Designing a nanobody against a 4-phosphopantetheinyl transferase

Our target is a 4-phosphopantetheinyl transferase from Janthinobacterium, or possibly one domain of it. The site is a largely helical surface with adjoining loops.

The target sequence: MQIPEAQEIALWQVDLDDSRLDAFAASLNRLENDKADRFRSLALQTRYRRSQGVLRQILSDYLEVPPAAVAFRHGAFGKPSLAGHALHFNLSHSGDAMLLAVARHAVGVDVEQCAETPLDLDPLLDLLCHADERAAMAALAPDQRRQRFYQLWTRKEAYLKALGTGLSVDCRLLSFAPVDTGLWRVRHEGTPATIPYYCRDLPHGDAASYAAVCSQQPAAPLSLRCLSAADSPRG

The starting nanobody: EVQLVESGGGLVQPGGSLTLSCAASGFTFESYNLAWYRQAPGKKRELVAFINPGGPTNYMDSVKGRFTISRDNAKNSVYLQMNSLRAEDTAVYYCAAFSLKELFFSWGQGTLVTVSS

Here is the predicted structure of the unmutated complex.
Amino acid sequence: MQIPEAQEIALWQVDLDDSRLDAFAASLNRLENDKADRFRSLALQTRYRRSQGVLRQILSDYLEVPPAAVAFRHGAFGKPSLAGHALHFNLSHSGDAMLLAVARHAVGVDVEQCAETPLDLDPLLDLLCHADERAAMAALAPDQRRQRFYQLWTRKEAYLKALGTGLSVDCRLLSFAPVDTGLWRVRHEGTPATIPYYCRDLPHGDAASYAAVCSQQPAAPLSLRCLSAADSPRG
Amino acid sequence: EVQLVESGGGLVQPGGSLTLSCAASGFTFESYNLAWYRQAPGKKRELVAFINPGGPTNYMDSVKGRFTISRDNAKNSVYLQMNSLRAEDTAVYYCAAFSLKELFFSWGQGTLVTVSS
Repeated sequence: MQIPEAQEIALWQVDLDDSRLDAFAASLNRLENDKADRFRSLALQTRYRRSQGVLRQILSDYLEVPPAAVAFRHGAFGKPSLAGHALHFNLSHSGDAMLLAVARHAVGVDVEQCAETPLDLDPLLDLLCHADERAAMAALAPDQRRQRFYQLWTRKEAYLKALGTGLSVDCRLLSFAPVDTGLWRVRHEGTPATIPYYCRDLPHGDAASYAAVCSQQPAAPLSLRCLSAADSPRG
Repeated sequence: EVQLVESGGGLVQPGGSLTLSCAASGFTFESYNLAWYRQAPGKKRELVAFINPGGPTNYMDSVKGRFTISRDNAKNSVYLQMNSLRAEDTAVYYCAAFSLKELFFSWGQGTLVTVSS
């Protein structure tokens, strides 16, 4: 599989509600299987095994190695990366929705399904939102406020994953300046000036889902990819 | 299942001190953010302090320098040390646990703190 162009982000969308994906789990190592066993329900264990197996398959195609031979490095801060390779990736899944971003540069991605019975958002706004964001949301109707919260939360998560440091960040110090429709420059208060990060809101096929991608490439071309049912694991 | 049980509330004079405790069960305590909220009569519940899994803390401006949040992962407990108490600190105090990634949030039952002469 051809690696992305220098500025490109390859974005893979996968529906984990597909039992054929179970075949990809054969490539998981003992640490991954042990982690899967620690999830509290069979549904969560199954989703983890499917997502991790698909991750190994997609990366193996880029690296031209068997899926089981994909080598991950886990830094002190927890974000996995490819050992001995310049290709970057980041995975997110929520419910049955999975997103995988692959690029030649640091990238973060987040997808979140909105709960059908919404939690009281007010406590979460206090913990997660910049004062300006809270003020703006106070003027919105309840449904619009919930939508804005999920949009902000996915952007913040994508940014933190693009940083890849694993450091606990006070999300109230994060805010977003508009650059273009659905494109935001990250403002991170209390951080030395660096090359800016940008978040892009991603289309999702479900009104109850929200997604974002973050990188230092504000005009990054996004190439949308789907894993077909004909893509079976290769040893 | 997640359970949070607050204790340590009571009546205290202005300028006094009080330590609130919250015992937690039913989740991987060390992996969650923990917080104290309060609700004064006729007001909305508001954030007082929170502590991340790695230890960083944040406080509302009116309690900075007077209140200290801490956690003991071995005892599955979170604490709020309250010093230099004022009448305005009178409220029901709630312990909370949450996960940013799971959009999970759970409350305790609350403990009443009354600051009065």

All structures and outcomes here are computed, and only experiments could confirm them. Numbering runs sequentially along each chain, and residues belong to the nanobody unless marked as the target's.

At the start, framework residues Y37, L47 and W107, with F50 in CDR2 and F98 and F105 in CDR3, cover target P123, L124, D126 and L127. Each variant is made from, and compared with, the best design so far, which we call the parent sequence.

Q: Would Y32F/L100W be a gain or a loss for binding?

A: A predicted loss. In the parent sequence, Y32 in CDR1 grazes target R40, and L100 in CDR3 rests on target L128. Tryptophan may be too bulky here, but the variant cannot be placed reliably, so that remains a guess.

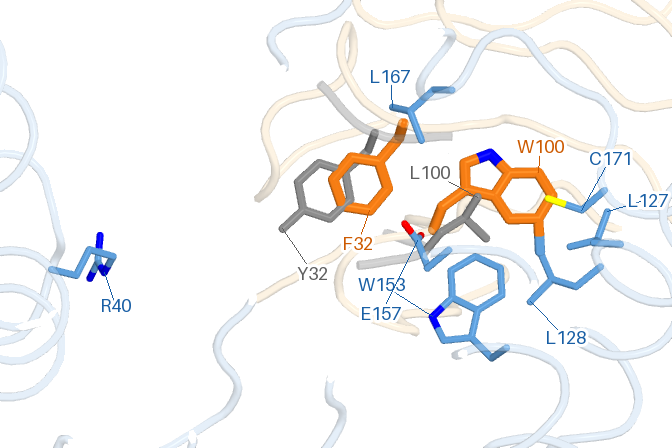
L100W/Y32F with target R40, L128 and W153, showing old side chains in gray, new ones in orange and target residues in blue. In every panel, a dashed line is a polar contact in that particular model; the discussion ignores those that don't recur across predictions.

Q: Should N58Y/L100M go forward?

A: It is optional; predicted binding is about the same, and the parent sequence stays. N58 in CDR2 hydrogen-bonds to target D170. The new contacts are uncertain, though methionine could plausibly replace leucine's nonpolar contact with target L128.

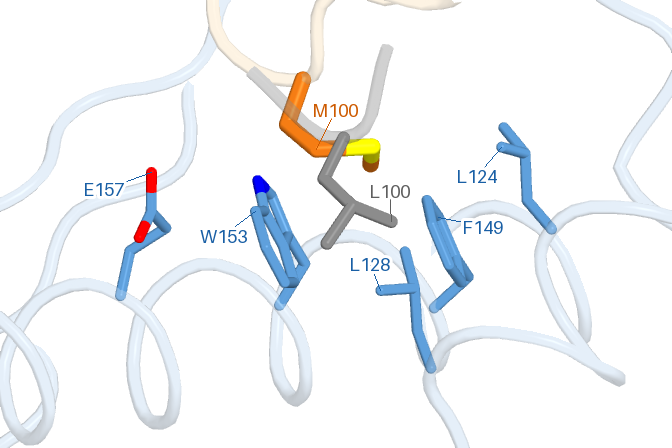
L100M with target L124, L128 and W153.

Q: Is Y32T/F50Y/L100G/L103I a stronger binder than the parent sequence, or a weaker one?

A: A weaker one, by prediction. F50, L100 and CDR3's L103 lie against target L127, L128 and Y150, respectively. Disturbing these hydrophobic contacts may be costly, but with no dependable structure we cannot single out a mutation.

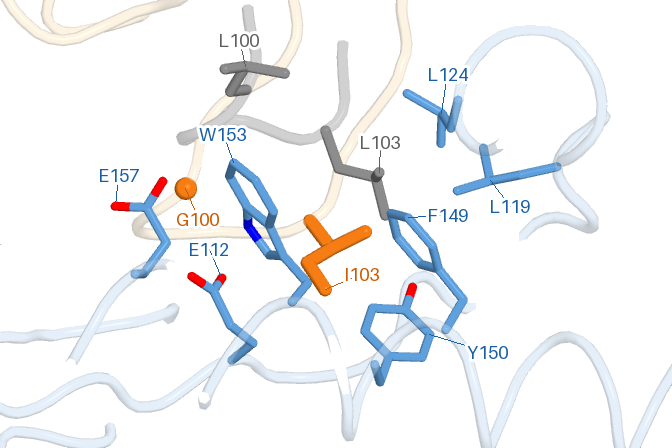
L103I/L100G with target L119, Y150 and W153.

Q: Would L100R/K101R bring a gain or a loss?

A: A predicted gain, and this becomes the parent sequence. The nanobody shifts, and R100 trades leucine's contact with target L128 for packing on target W153, a salt bridge to target E157 and a hydrogen bond to the backbone of target G166. Arginine suits such a spot, since it can lie along an aromatic ring while reaching an acid.

Meanwhile, K101 sits near the like charge of target K161, whereas R101 has no lasting contact, which may ease repulsion. In CDR2, N52 gains a hydrogen bond to the backbone of target S168, and N58 to target R172. Either mutation could be responsible.

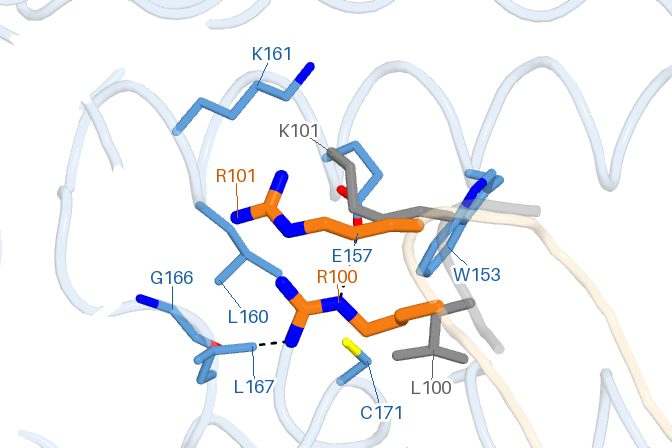
L100R/K101R with target W153, E157, K161 and G166.

Q: Should we carry P56A/L103D forward?

A: No; it is predicted to undermine binding severely. P56 in CDR2 touches target S168, and L103 now nestles among target L119, F149, Y150 and W153. Burying a charge in that hydrophobic pocket is probably expensive, although the variant's own geometry is unresolved.

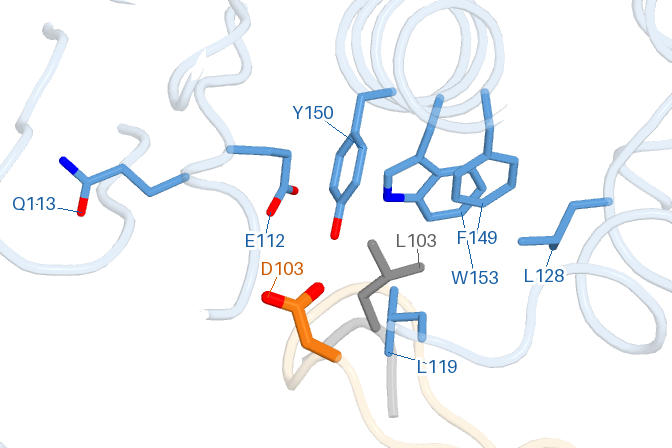
L103D laid onto the parent sequence's pose, with target L119, F149, Y150 and W153.

Q: Which better describes A35I/N52L/F98E/L103M, stronger or weaker?

A: Far weaker, as computed. A35 in CDR1 just brushes target L127, while F98 covers target L124, L127 and L128. Glutamate seems a poor partner for those leucines, but N52's hydrogen-bonding group also goes and the pocket leucine changes. No trustworthy structure separates these effects.

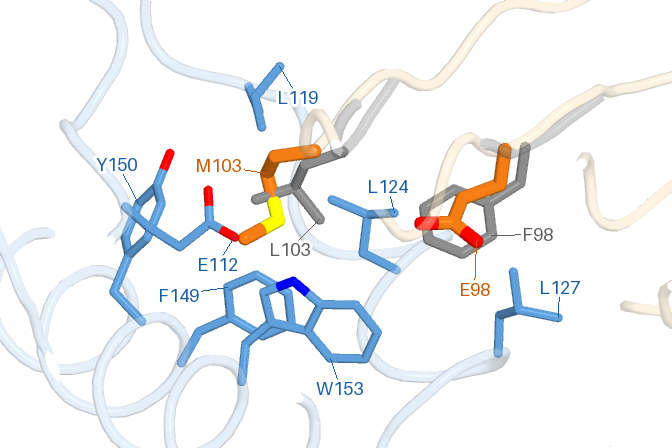
L103M/F98E with target L124, L127, F149 and W153.

Q: Is Y32K/P56Y/N58G/R101A a gain or a loss?

A: A large predicted loss. Y32 and R101 have no persistent contacts to lose, whereas P56 meets target S168 and N58 hydrogen-bonds to target D170 and R172. The variant's placement is uncertain, and the old contacts alone do not identify the cause.

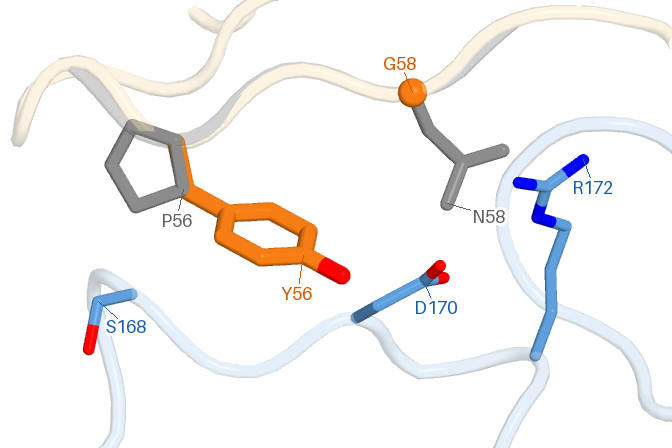
P56Y/N58G laid onto the parent sequence's pose, with target S168, D170 and R172.

Q: Should F50L/R100S/L103E/F105Y go into the design?

A: No; modelled binding falls sharply. F50 lies against target L127 and R172, and F105 against target P123, L124 and L127. No reliable arrangement emerges, but serine cannot keep R100's salt bridge, and glutamate presumably suits L103's pocket poorly.

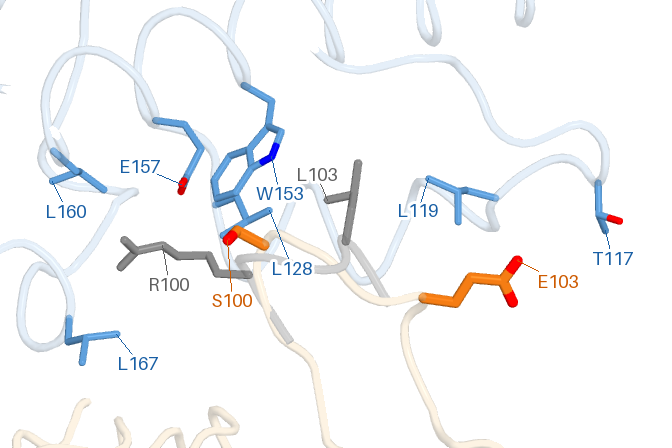
R100S/L103E laid onto the parent sequence's pose, with target L119, W153 and E157.

Q: Does L103R/F105I make a stronger binder or a weaker one?

A: A weaker one, in the prediction. R103 forms a salt bridge with target E112 but abandons the hydrophobic pocket. I105 keeps target P123 and L124 while losing target L127, and R100 loses its bond to target G166. The new salt bridge, even with an added bond from N52 to the backbone of target V169, apparently does not repay those losses.

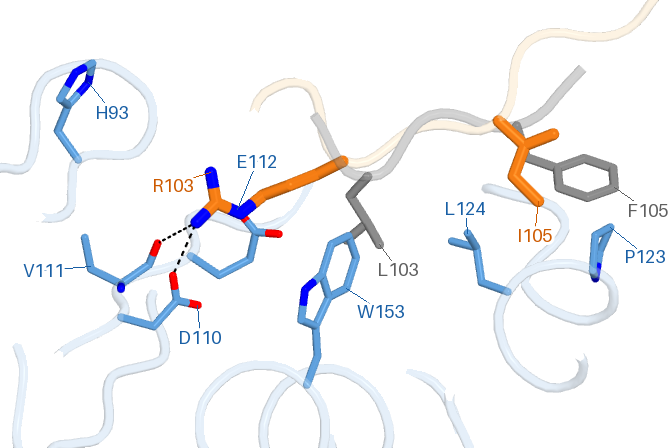
L103R/F105I with target E112, P123, L124 and W153.

Q: Would binding gain or lose from N52P/L103N?

A: It is predicted to lose heavily. Proline cannot donate N52's hydrogen bond to target S168, and asparagine offers a polar amide where leucine meets nonpolar walls. Both explanations are inferences, as the new contacts are unknown.

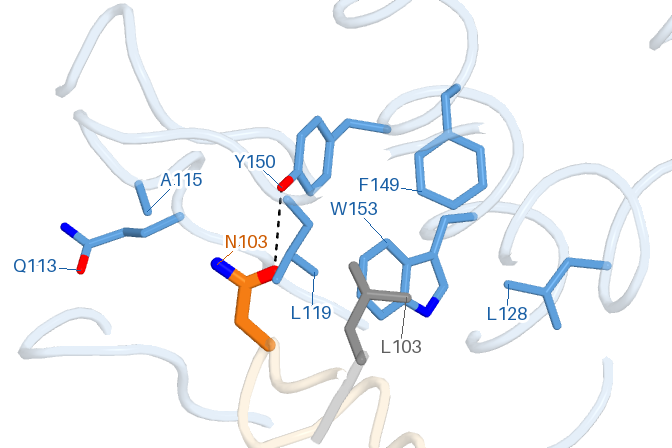
L103N with target L119, F149, Y150 and W153.

Q: Should N33T/P56Y go forward?

A: Yes; it greatly boosts predicted binding and becomes the parent sequence. In CDR1, T33 reaches target L127, where N33 has no stable contact. Y56 exchanges proline's contact with target S168 for packing and a hydrogen bond with target D170, as a long ring tipped with a hydroxyl can. N52 and P53 also engage target L167, and F98 reaches target W153, while N58 loses its bond to target D170 and F105 leaves target L127.

Recall that P56Y also appears in an earlier heavy loss, so a mutation's companions matter.

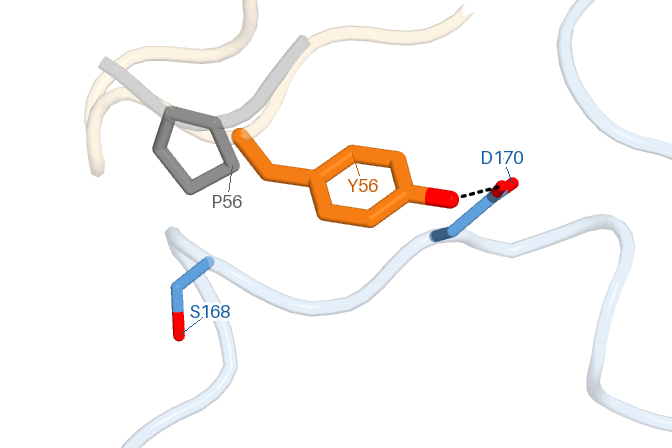
P56Y with target S168 and D170.

Q: Is N52K/F104T stronger or weaker than the parent sequence?

A: Neither; it is expected to bind equivalently and is not kept. N52 hydrogen-bonds to the backbone of target L167 and S168, and K52 to that of target L167 and V169, so one donor seems to substitute for another. Position 104 in CDR3 makes no sustained contact either way, and gains and losses elsewhere may cancel.

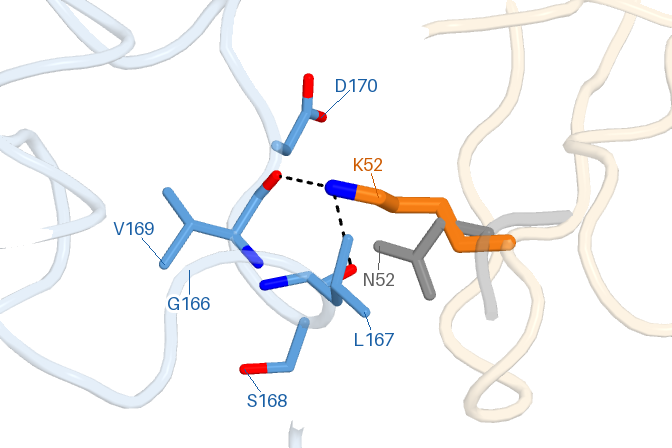
N52K with target L167, S168 and V169.

Q: Would E30S/N52L/G54N/Y56L be a gain or a loss?

A: Neither one, as computed, so the parent sequence stands. L52 swaps hydrogen bonds for packing against target S168 and V169, and L56 loses target D170. Perhaps in compensation, the backbone of N54 in CDR2 bonds to target S168, which G54 only skims, and N58 regains target D170. Position 30 in CDR1 stays unengaged. Evidently neither N52 nor Y56 is indispensable.

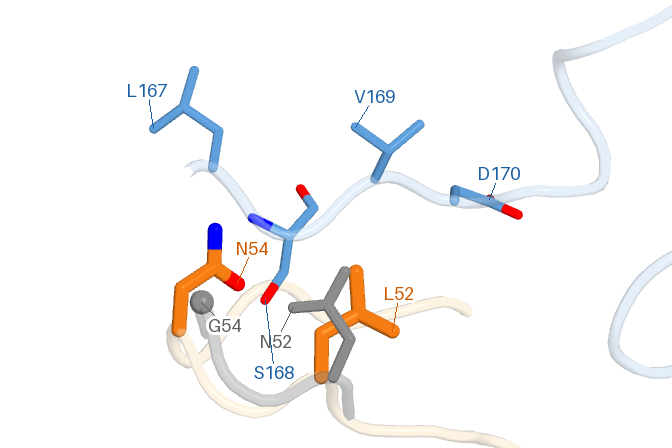
N52L/G54N with target S168, V169 and D170.

Q: Should we adopt G54S/N58G/S99E/F104T?

A: Yes; predicted binding improves, and these mutations are kept. S54 supplies a hydroxyl that glycine lacks and hydrogen-bonds to the backbone of target L167. G58 gives up asparagine's bond to target R172, but the backbone of Y59 takes up that partner. CDR3 positions 99 and 104 hold no regular contact before or after.

Elsewhere, the backbone of L47 bonds to target D126 and L103 reaches target L124, while T33, F98 and R100 let go of target L127, W153 and G166, respectively. The credit belongs to the combination.

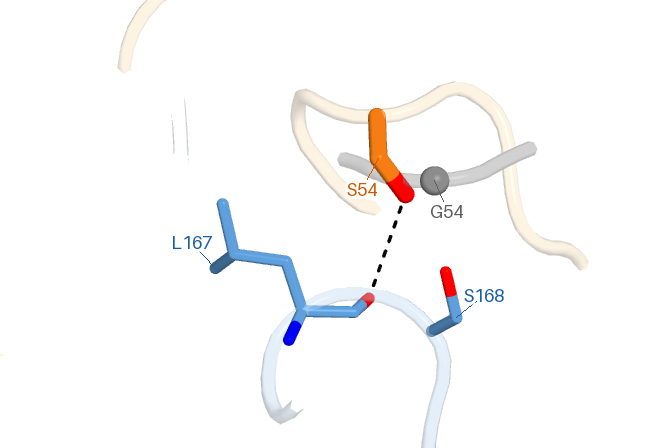
G54S with target L167 and S168.

That variant is the best overall, carrying N33T/G54S/P56Y/N58G/S99E/L100R/K101R/F104T. It is predicted to bind far better than the starting nanobody, with a confidently modelled interface.

Its sequence: EVQLVESGGGLVQPGGSLTLSCAASGFTFESYTLAWYRQAPGKKRELVAFINPSGYTGYMDSVKGRFTISRDNAKNSVYLQMNSLRAEDTAVYYCAAFERRELTFSWGQGTLVTVSS

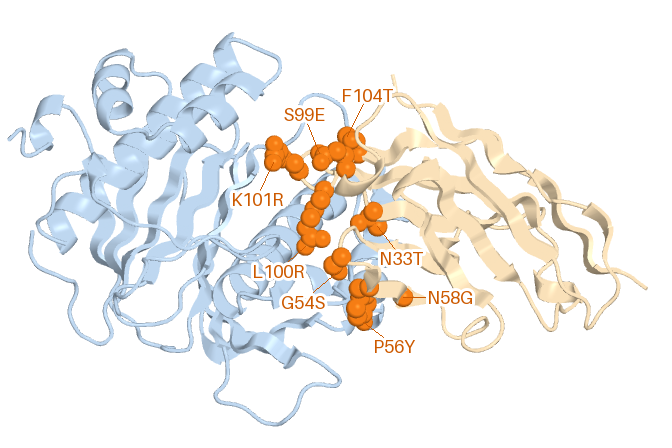
The whole final complex, with the target pale blue, the nanobody pale orange and side chains that differ from the start as orange spheres.

So what does this target want? The predictions favor hydrophobic and aromatic side chains at Y37, L47, F50, F98, F105 and W107, covering the target helix around P123 and L127. They favor leucine at 103, among target L119, L124, F149 and W153, and arginine at 100, introduced alongside R101, against target W153 and E157. CDR2 allows more variety, with the best combination placing the small hydrogen-bond donors N52 and S54 at the backbone of target L167 and the ring of Y56 over target S168 and D170.

The predictions argue against an acid at 98, a tiny side chain at 100 and, most consistently, replacing L103, particularly with a charged or polar residue. Each of those mutations comes with others, so their individual costs remain inferred.